A binder to region 4 of sigma-70 from Paraburkholderia has to deal with mixed chemistry. The site sets greasy side chains, which favor burial, beside charged groups and loop backbone, which need polar partners if they are to give up their water. Here the binder is a nanobody, and each variant is built on the best design so far, called the working design, and compared with it. All structures and binding effects are predicted by computer, and none is measured in a laboratory.

The target sequence is: MGEFVQARLDDMSAVQADIVRRRFGIGVEPQTYDEIACRTGISREQVRRTEQRALEALRTSERVRAAHDYLDPEP

The starting nanobody is: QVQLVESGGGSAQPGGSLRLSCAVSGSISSLAIIGWFRQAPGKQRELVARISKRLGIINYADSVKGRFTISRDNGWNTVYLQSNSLKPEDSAVYYCNVHNYSGDGTSSTNYWGQGTQVTVSS

Modelled complex:
């Protein structure tokens, strides 16, 4: 599962991937929207929207659905 | 709000295994990150393993990769740490942690359990 998401991060824009890594503690400590905004210069609202788009793209991927079925087959 | 109770600690021989459990009570966000930290006497608390609820992303400390496995039940009522090939260096108090985001993403709260002792004889 995590390996699949890591591969999808390589397919994202650099900004999307950075935000996802910060929000989920991938190689960095987990950060709030406000902390990301402060550190990156992207507005809090744009951070939130960018995360939402990235998460939706990950959720709809066949590999993410298949990974979820494998790791958590019920329900 | 969120309460965490660790169990499964104890003594092991080098090369042995232990399975730690963290019982999670209360509601956690779909964006929560749940993990295990440990602290040996005189050392700083360090990350061992963590898993994101929403994405299933798992991170391990380099020192435990290939030996430890984090997992959970379907309902996220229990999170586990399967600790194999134990070494004396793994001796520490192990803490369960939940990093929970507010609904609007502006803040977060860390919840900690009381810890469970793991002792690997030298």
């Amino acid at each position: 599962m995590g390996e699949f998401v890591q591969a999808r991060l390589d397919d994202m824009s650099a900004v999307q991937a950075d935000i996802v890594r910060r929000r989920f503690g991938i190689g960095v400590e987990p950060q709030t929207y406000d902390e990301i905004a402060c550190r990156t210069g992207i507005s809090r609202e744009q951070v939130r929207r960018t995360e939402q788009r990235a998460l939706e793209a990950l959720r709809t991927s066949e590999r993410v659905r298949a990974a979820h079925d494998y790791l958590d087959p019920e329900p | 709000q969120v309460q965490l109770v660790e169990s499964g600690g104890g003594s092991a021989q080098p090369g042995g295994s232990l399975r730690l459990s963290c019982a999670v009570s209360g509601s956690i966000s779909s964006l929560a990150i749940i993990g295990w930290f440990r602290q040996a006497p005189g050392k700083q608390r360090e990350l061992v393993a963590r898993i994101s609820k929403r994405l299933g992303i798992i991170n391990y400390a380099d020192s435990v990769k290939g030996r430890f496995t984090i997992s959970r039940d379907n309902g996220w009522n229990t999170v586990y740490l399967q600790s194999n090939s134990l070494k004396p260096e793994d001796s520490a108090v192990y803490y369960c942690n939940v990093h929970n985001y507010s609904g609007d993403g502006t803040s977060s709260t860390n919840y900690w359990g009381q810890g469970t002792q793991v002792t690997v004889s030298s």

Residues are numbered sequentially along each chain, without an antibody numbering scheme. At the start, the nanobody's CDR1 and CDR2 loops gather around the target's Phe24, while CDR3 runs along the target's Pro30 to Tyr33.

The first variant has leucine in place of Tyr101, a CDR3 residue that hydrogen bonds to the backbone of the target's Arg23 and Gln31 and lies against both and Thr32. Predicted binding is impaired, and no reliable pose emerges. Leucine offers neither a hydroxyl nor a flat ring, and either loss could matter.

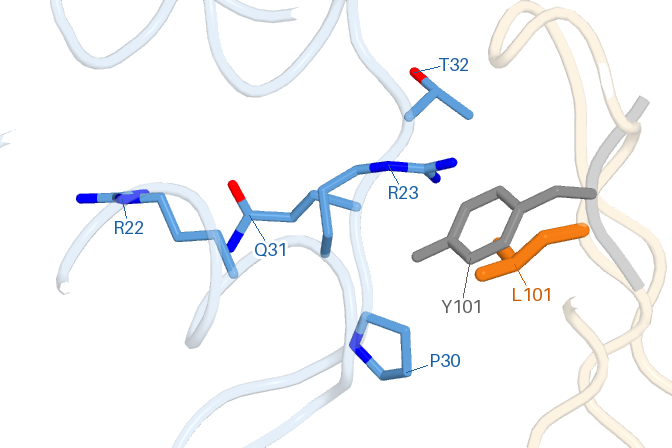
Leucine in place of Tyr101 near the target's Arg23, Gln31 and Thr32, with the old side chain gray, the new one orange and target residues blue. Throughout, dashed lines are the polar contacts of just the one model drawn; some don't hold up in repeat predictions, and the text doesn't count them.

Next comes aspartate in place of the nanobody's Leu55, in CDR2, which nestles against the target's Val5, Phe24, Leu55 and Leu58. Modelled binding gets worse, and the docking becomes uncertain. A carboxylate among these hydrophobic groups would probably shed water with nothing to compensate.

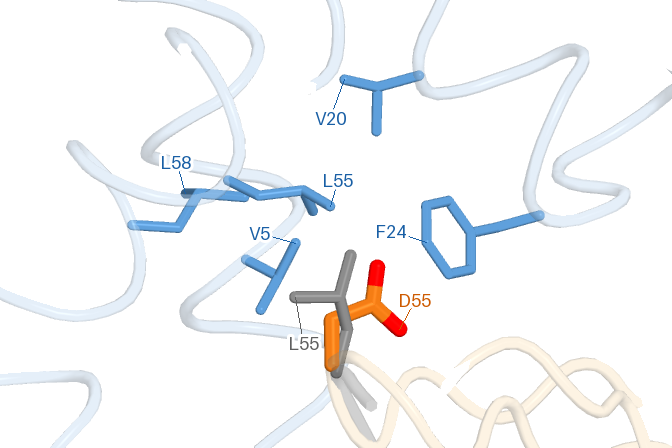
Aspartate in place of the nanobody's Leu55, laid onto the earlier pose beside the target's Val5, Phe24, Leu55 and Leu58.

One variant combines isoleucine in place of Arg50 with glutamine in place of Asp104. Arg50, in CDR2, forms a salt bridge with the target's Glu29 and rests on Pro30, while Asp104, in CDR3, only grazes the target's Tyr33 and Arg44. Predicted affinity declines from the working design, with no dependable pose. Isoleucine cannot make the salt bridge, but the cost cannot be assigned to either edit.

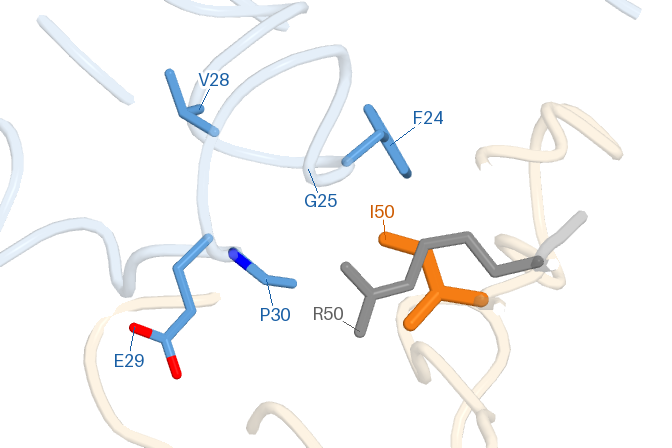
Isoleucine in place of Arg50, near the target's Glu29 and Pro30.

Valine in place of Asp104 tests that lightly touching position alone. Binding is again predicted to be impaired, and the nanobody cannot be placed with confidence. Such faint contacts do not explain the result. The aspartate may help shape the loop, or its charge may suit the target's nearby Arg44.

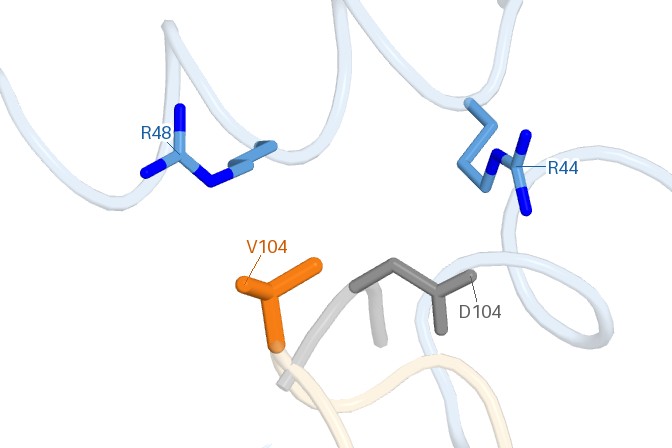
Valine in place of Asp104, with the target's Arg44 and Arg48.

The neighboring edit is leucine in place of Gly105, whose backbone hydrogen bonds to that of the target's Tyr33. Computed binding gets worse, leaving the pose in doubt. Glycine permits close approach and unusual backbone angles, and leucine may interfere with either.

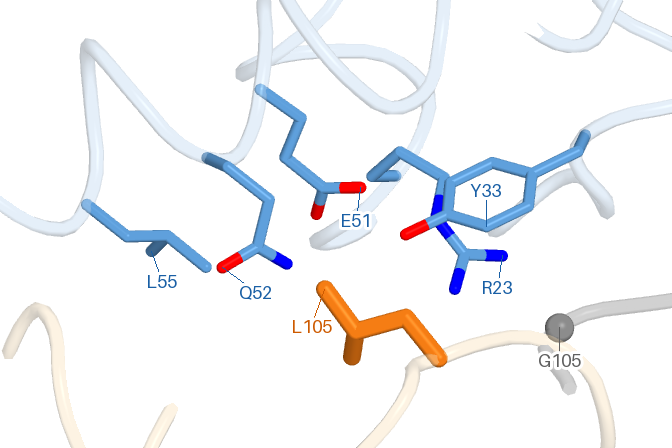
Leucine in place of Gly105, near the target's Arg23, Tyr33 and Glu51.

Back in CDR2, serine goes in place of Asn59, which hydrogen bonds to the backbone of the target's Gly25. Predicted affinity shows no real departure from the working design, which keeps its asparagine. The shorter serine only brushes Gly25, suggesting that this hydrogen bond contributes little overall.

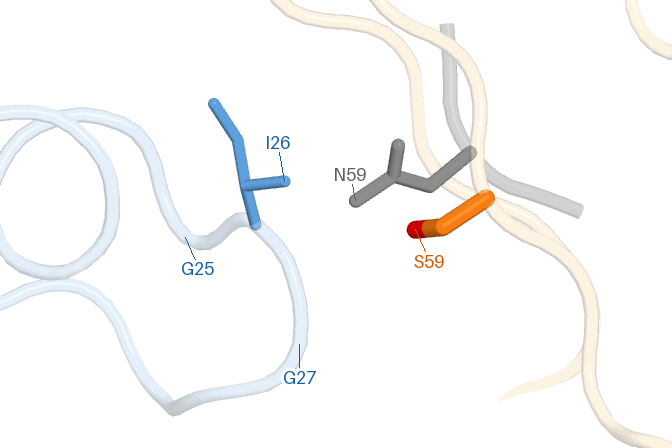
Serine in place of Asn59, beside the target's Gly25, Ile26 and Gly27.

In CDR1, the edit is isoleucine in place of Leu31, which leans on the target's Phe24. Predicted binding is improved, and this variant becomes the working design. Ile31 still touches Phe24, and the nanobody's Arg54 gains a salt bridge with the target's Glu62. Moving the side chain's branch point may adjust the fit enough to let that pair form.

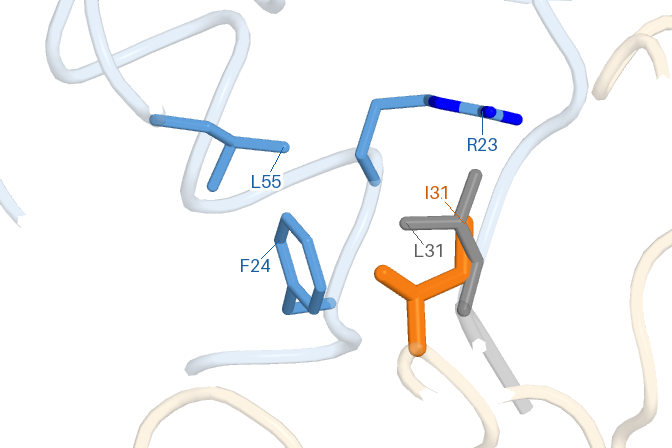
Isoleucine in place of Leu31, near the target's Arg23, Phe24 and Leu55.

The following variant carries glutamine in place of His99, a CDR3 residue that sits against the target's Pro30. Modelled binding gets much worse, and no convincing pose is found. Proline packs well on flat rings, so a flexible amide is probably a poor substitute for the imidazole.

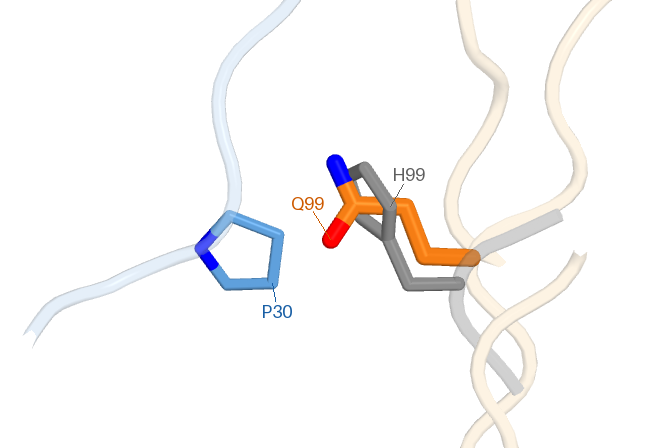
Glutamine in place of His99, next to the target's Pro30.

Two CDR2 edits come together: phenylalanine in place of Ile57 and aspartate in place of Asn59. Ile57 contacts the target's Val5 and Ile26. In the current working design, Asn59 also touches Ile26 and hydrogen bonds to the backbone of Gly27. Predicted affinity declines, and the complex is poorly defined. The ring may be too bulky, or the carboxylate may sit badly near backbone carbonyls, but the two effects cannot be separated.

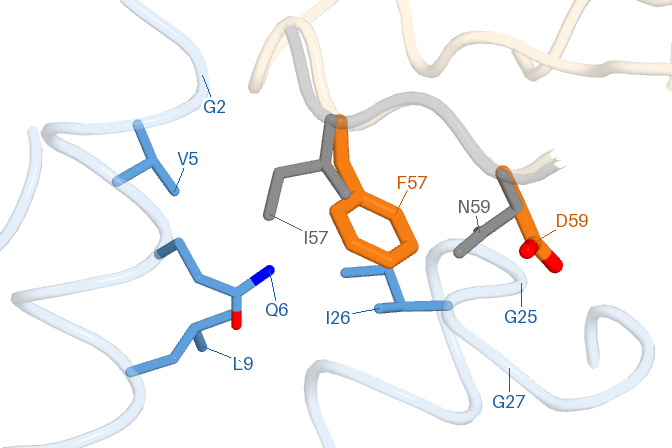
Phenylalanine in place of Ile57 and aspartate in place of Asn59, laid onto the earlier pose near the target's Val5, Ile26 and Gly27.

Another pair puts phenylalanine in place of the nanobody's Leu55 and proline in place of Gly56. The leucine now rests on the target's Val5 and Phe24, and the glycine scarcely reaches the target's Gly2. Predicted binding is roughly preserved, and neither edit is carried forward.

The pose shifts, however. Phe55 meets the target's Phe24, Leu55 and Arg59, while Pro56 has no lasting contact. The nanobody's Arg50 gains a hydrogen bond to the target's Gly25 backbone, and Ile57 reaches Phe24. In exchange, Ile31 and Arg54 leave Phe24, and the salt bridge to Glu62 is lost. The gains and losses appear to cancel.

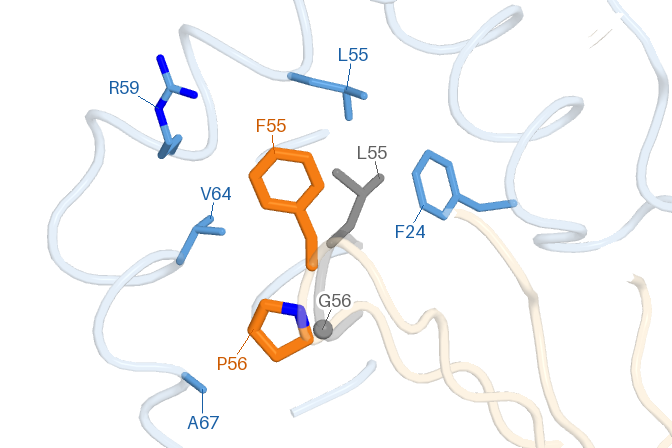
Phenylalanine in place of the nanobody's Leu55 and proline in place of Gly56, with the old binder laid onto the new pose near the target's Phe24, Leu55 and Arg59.

Now lysine goes in place of Asn59, at its contact with the target's Ile26 and Gly27. Computed binding gets much worse, without a trustworthy pose. Since serine is tolerated here, losing the amide is an unlikely explanation. More plausibly, a long, charged side chain fits badly against this loop.

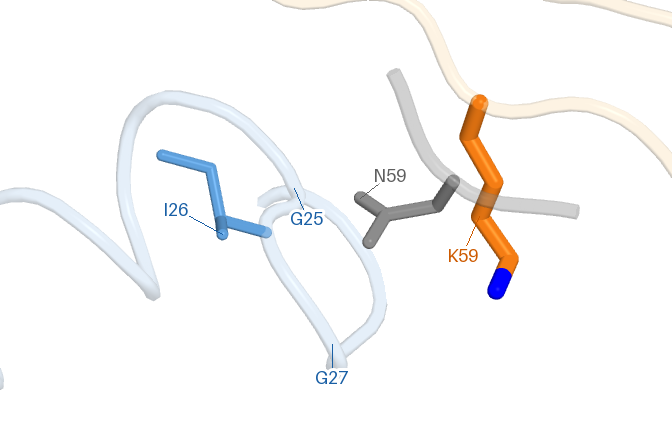
Lysine in place of Asn59, beside the target's Gly25, Ile26 and Gly27.

Also in CDR2, asparagine goes in place of Ser52, which lies against the target's Phe24. Predicted affinity falls below that of the working design, and the binding mode is unresolved. There may be too little room for a larger polar group beside the aromatic ring.

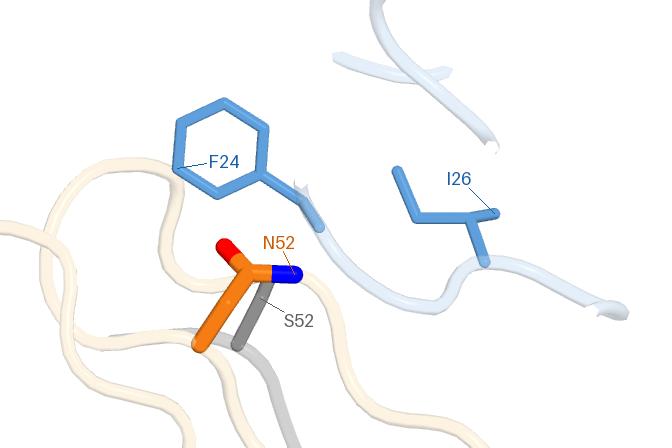
Asparagine in place of Ser52, near the target's Phe24 and Ile26.

In CDR3, the edit is arginine in place of Thr106, which makes only glancing contact with the target's Thr32 and Tyr33. Predicted binding is improved, and Arg106 joins the working design. It forms a salt bridge with the target's Asp34 and lies along the target's Arg44. That brings two positive charges close, but the new pairing and packing seem to outweigh the repulsion.

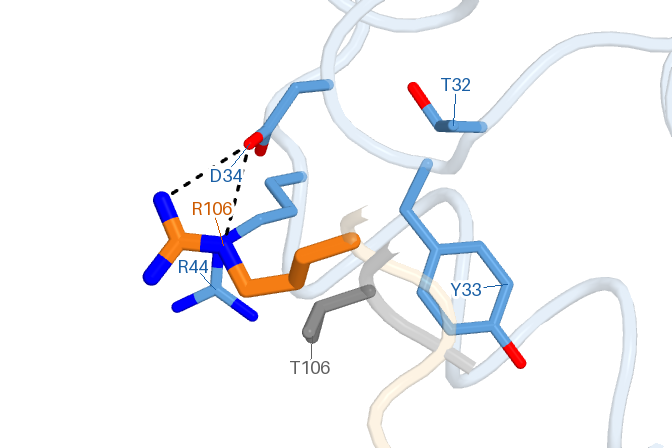
Arginine in place of Thr106, with the target's Thr32, Tyr33, Asp34 and Arg44.

A further variant has aspartate in place of Ser29 and alanine in place of Ser52. Ser29, in CDR1, has no consistent contact with the target, whereas Ser52 touches the target's Phe24. Modelled binding gets better, and both edits are kept. Asp29 also makes no stable contact, and Ala52 stays against Phe24. A small nonpolar group may suit that ring, consistent with the asparagine result, but neither edit is tested alone, so neither can take the credit.

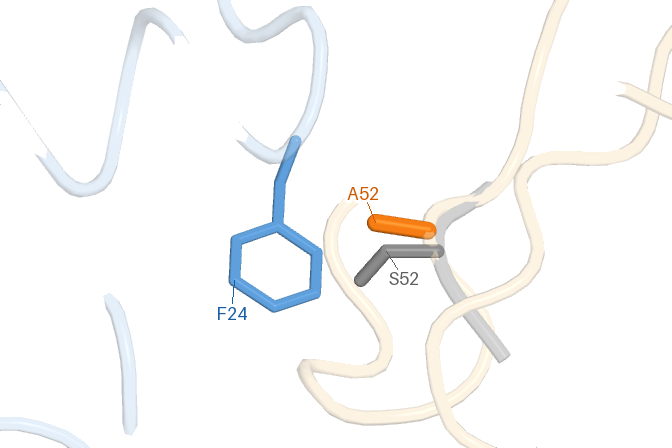
Alanine in place of Ser52, against the target's Phe24.

Glycine in place of Tyr101 removes the side chain that lies across the target's Arg23, Gln31 and Thr32, where the tyrosine also hydrogen bonds to backbone. Predicted affinity drops far below that of the working design, and no credible pose remains. Together with the leucine result, this suggests that the position depends on tyrosine's ring, its hydroxyl or both.

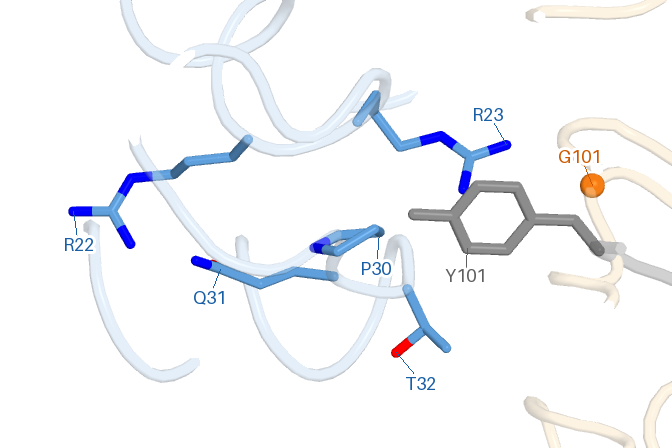
Glycine in place of Tyr101, near the target's Arg23, Gln31 and Thr32.

Farther along CDR3, arginine goes in place of Ser108, which just skims the target's Thr32. Predicted binding is improved, and the edit is carried forward. Arg108 hydrogen bonds to the backbone of the target's Pro30 and forms a salt bridge with Glu35. Its length probably gives it partners that serine cannot reach.

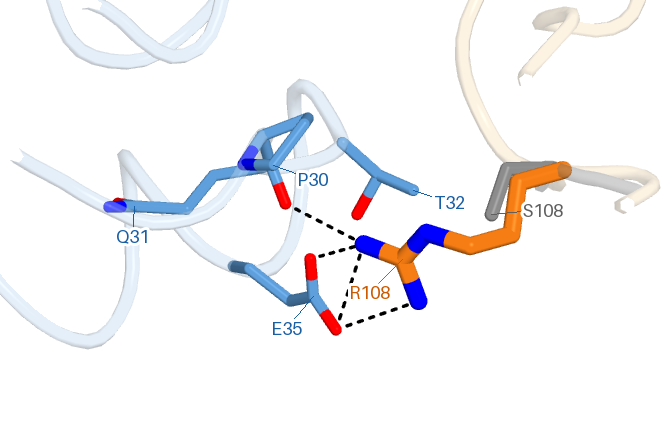
Arginine in place of Ser108, with the target's Pro30, Thr32 and Glu35.

This variant is the best overall. It differs from the start by Asp29, Ile31, Ala52, Arg106 and Arg108, and it is predicted to bind far better, with a confidently modelled interface.

Its sequence is: QVQLVESGGGSAQPGGSLRLSCAVSGSIDSIAIIGWFRQAPGKQRELVARIAKRLGIINYADSVKGRFTISRDNGWNTVYLQSNSLKPEDSAVYYCNVHNYSGDGRSRTNYWGQGTQVTVSS

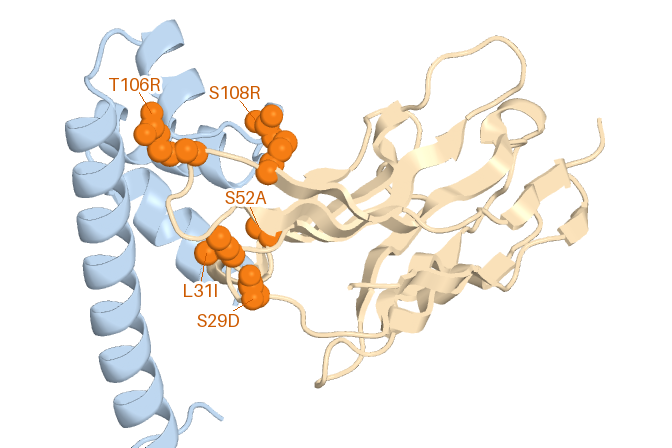
The final complex, with the target pale blue, the nanobody pale orange and the side chains that differ from the start as orange spheres.

For this target, the predictions favor nonpolar cover for the patch around its Val5, Phe24 and Ile26. The nanobody supplies this through Ile33, a small residue at 52, and hydrophobic residues at 55 and 57. Isoleucine is preferred to leucine at 31, although its contact with Phe24 does not persist in the final model. In CDR3, the predictions favor keeping His99 against the target's Pro30, Tyr101 across Arg23, Gln31 and Thr32, Gly105 at the Tyr33 backbone, and Asp104 despite its slight contacts.

Around this core, the favored design meets the target's acids with arginines: Arg50 pairs with Glu29, Arg54 with Glu62, Arg106 with Asp34 and Arg108 with Glu35. Positive charge does not help everywhere, since position 59 accepts asparagine or serine but fares badly with lysine. The predictions also argue against a carboxylate at 55, a larger polar group at 52, a bulky side chain at 105, and giving up the rings at 99 and 101.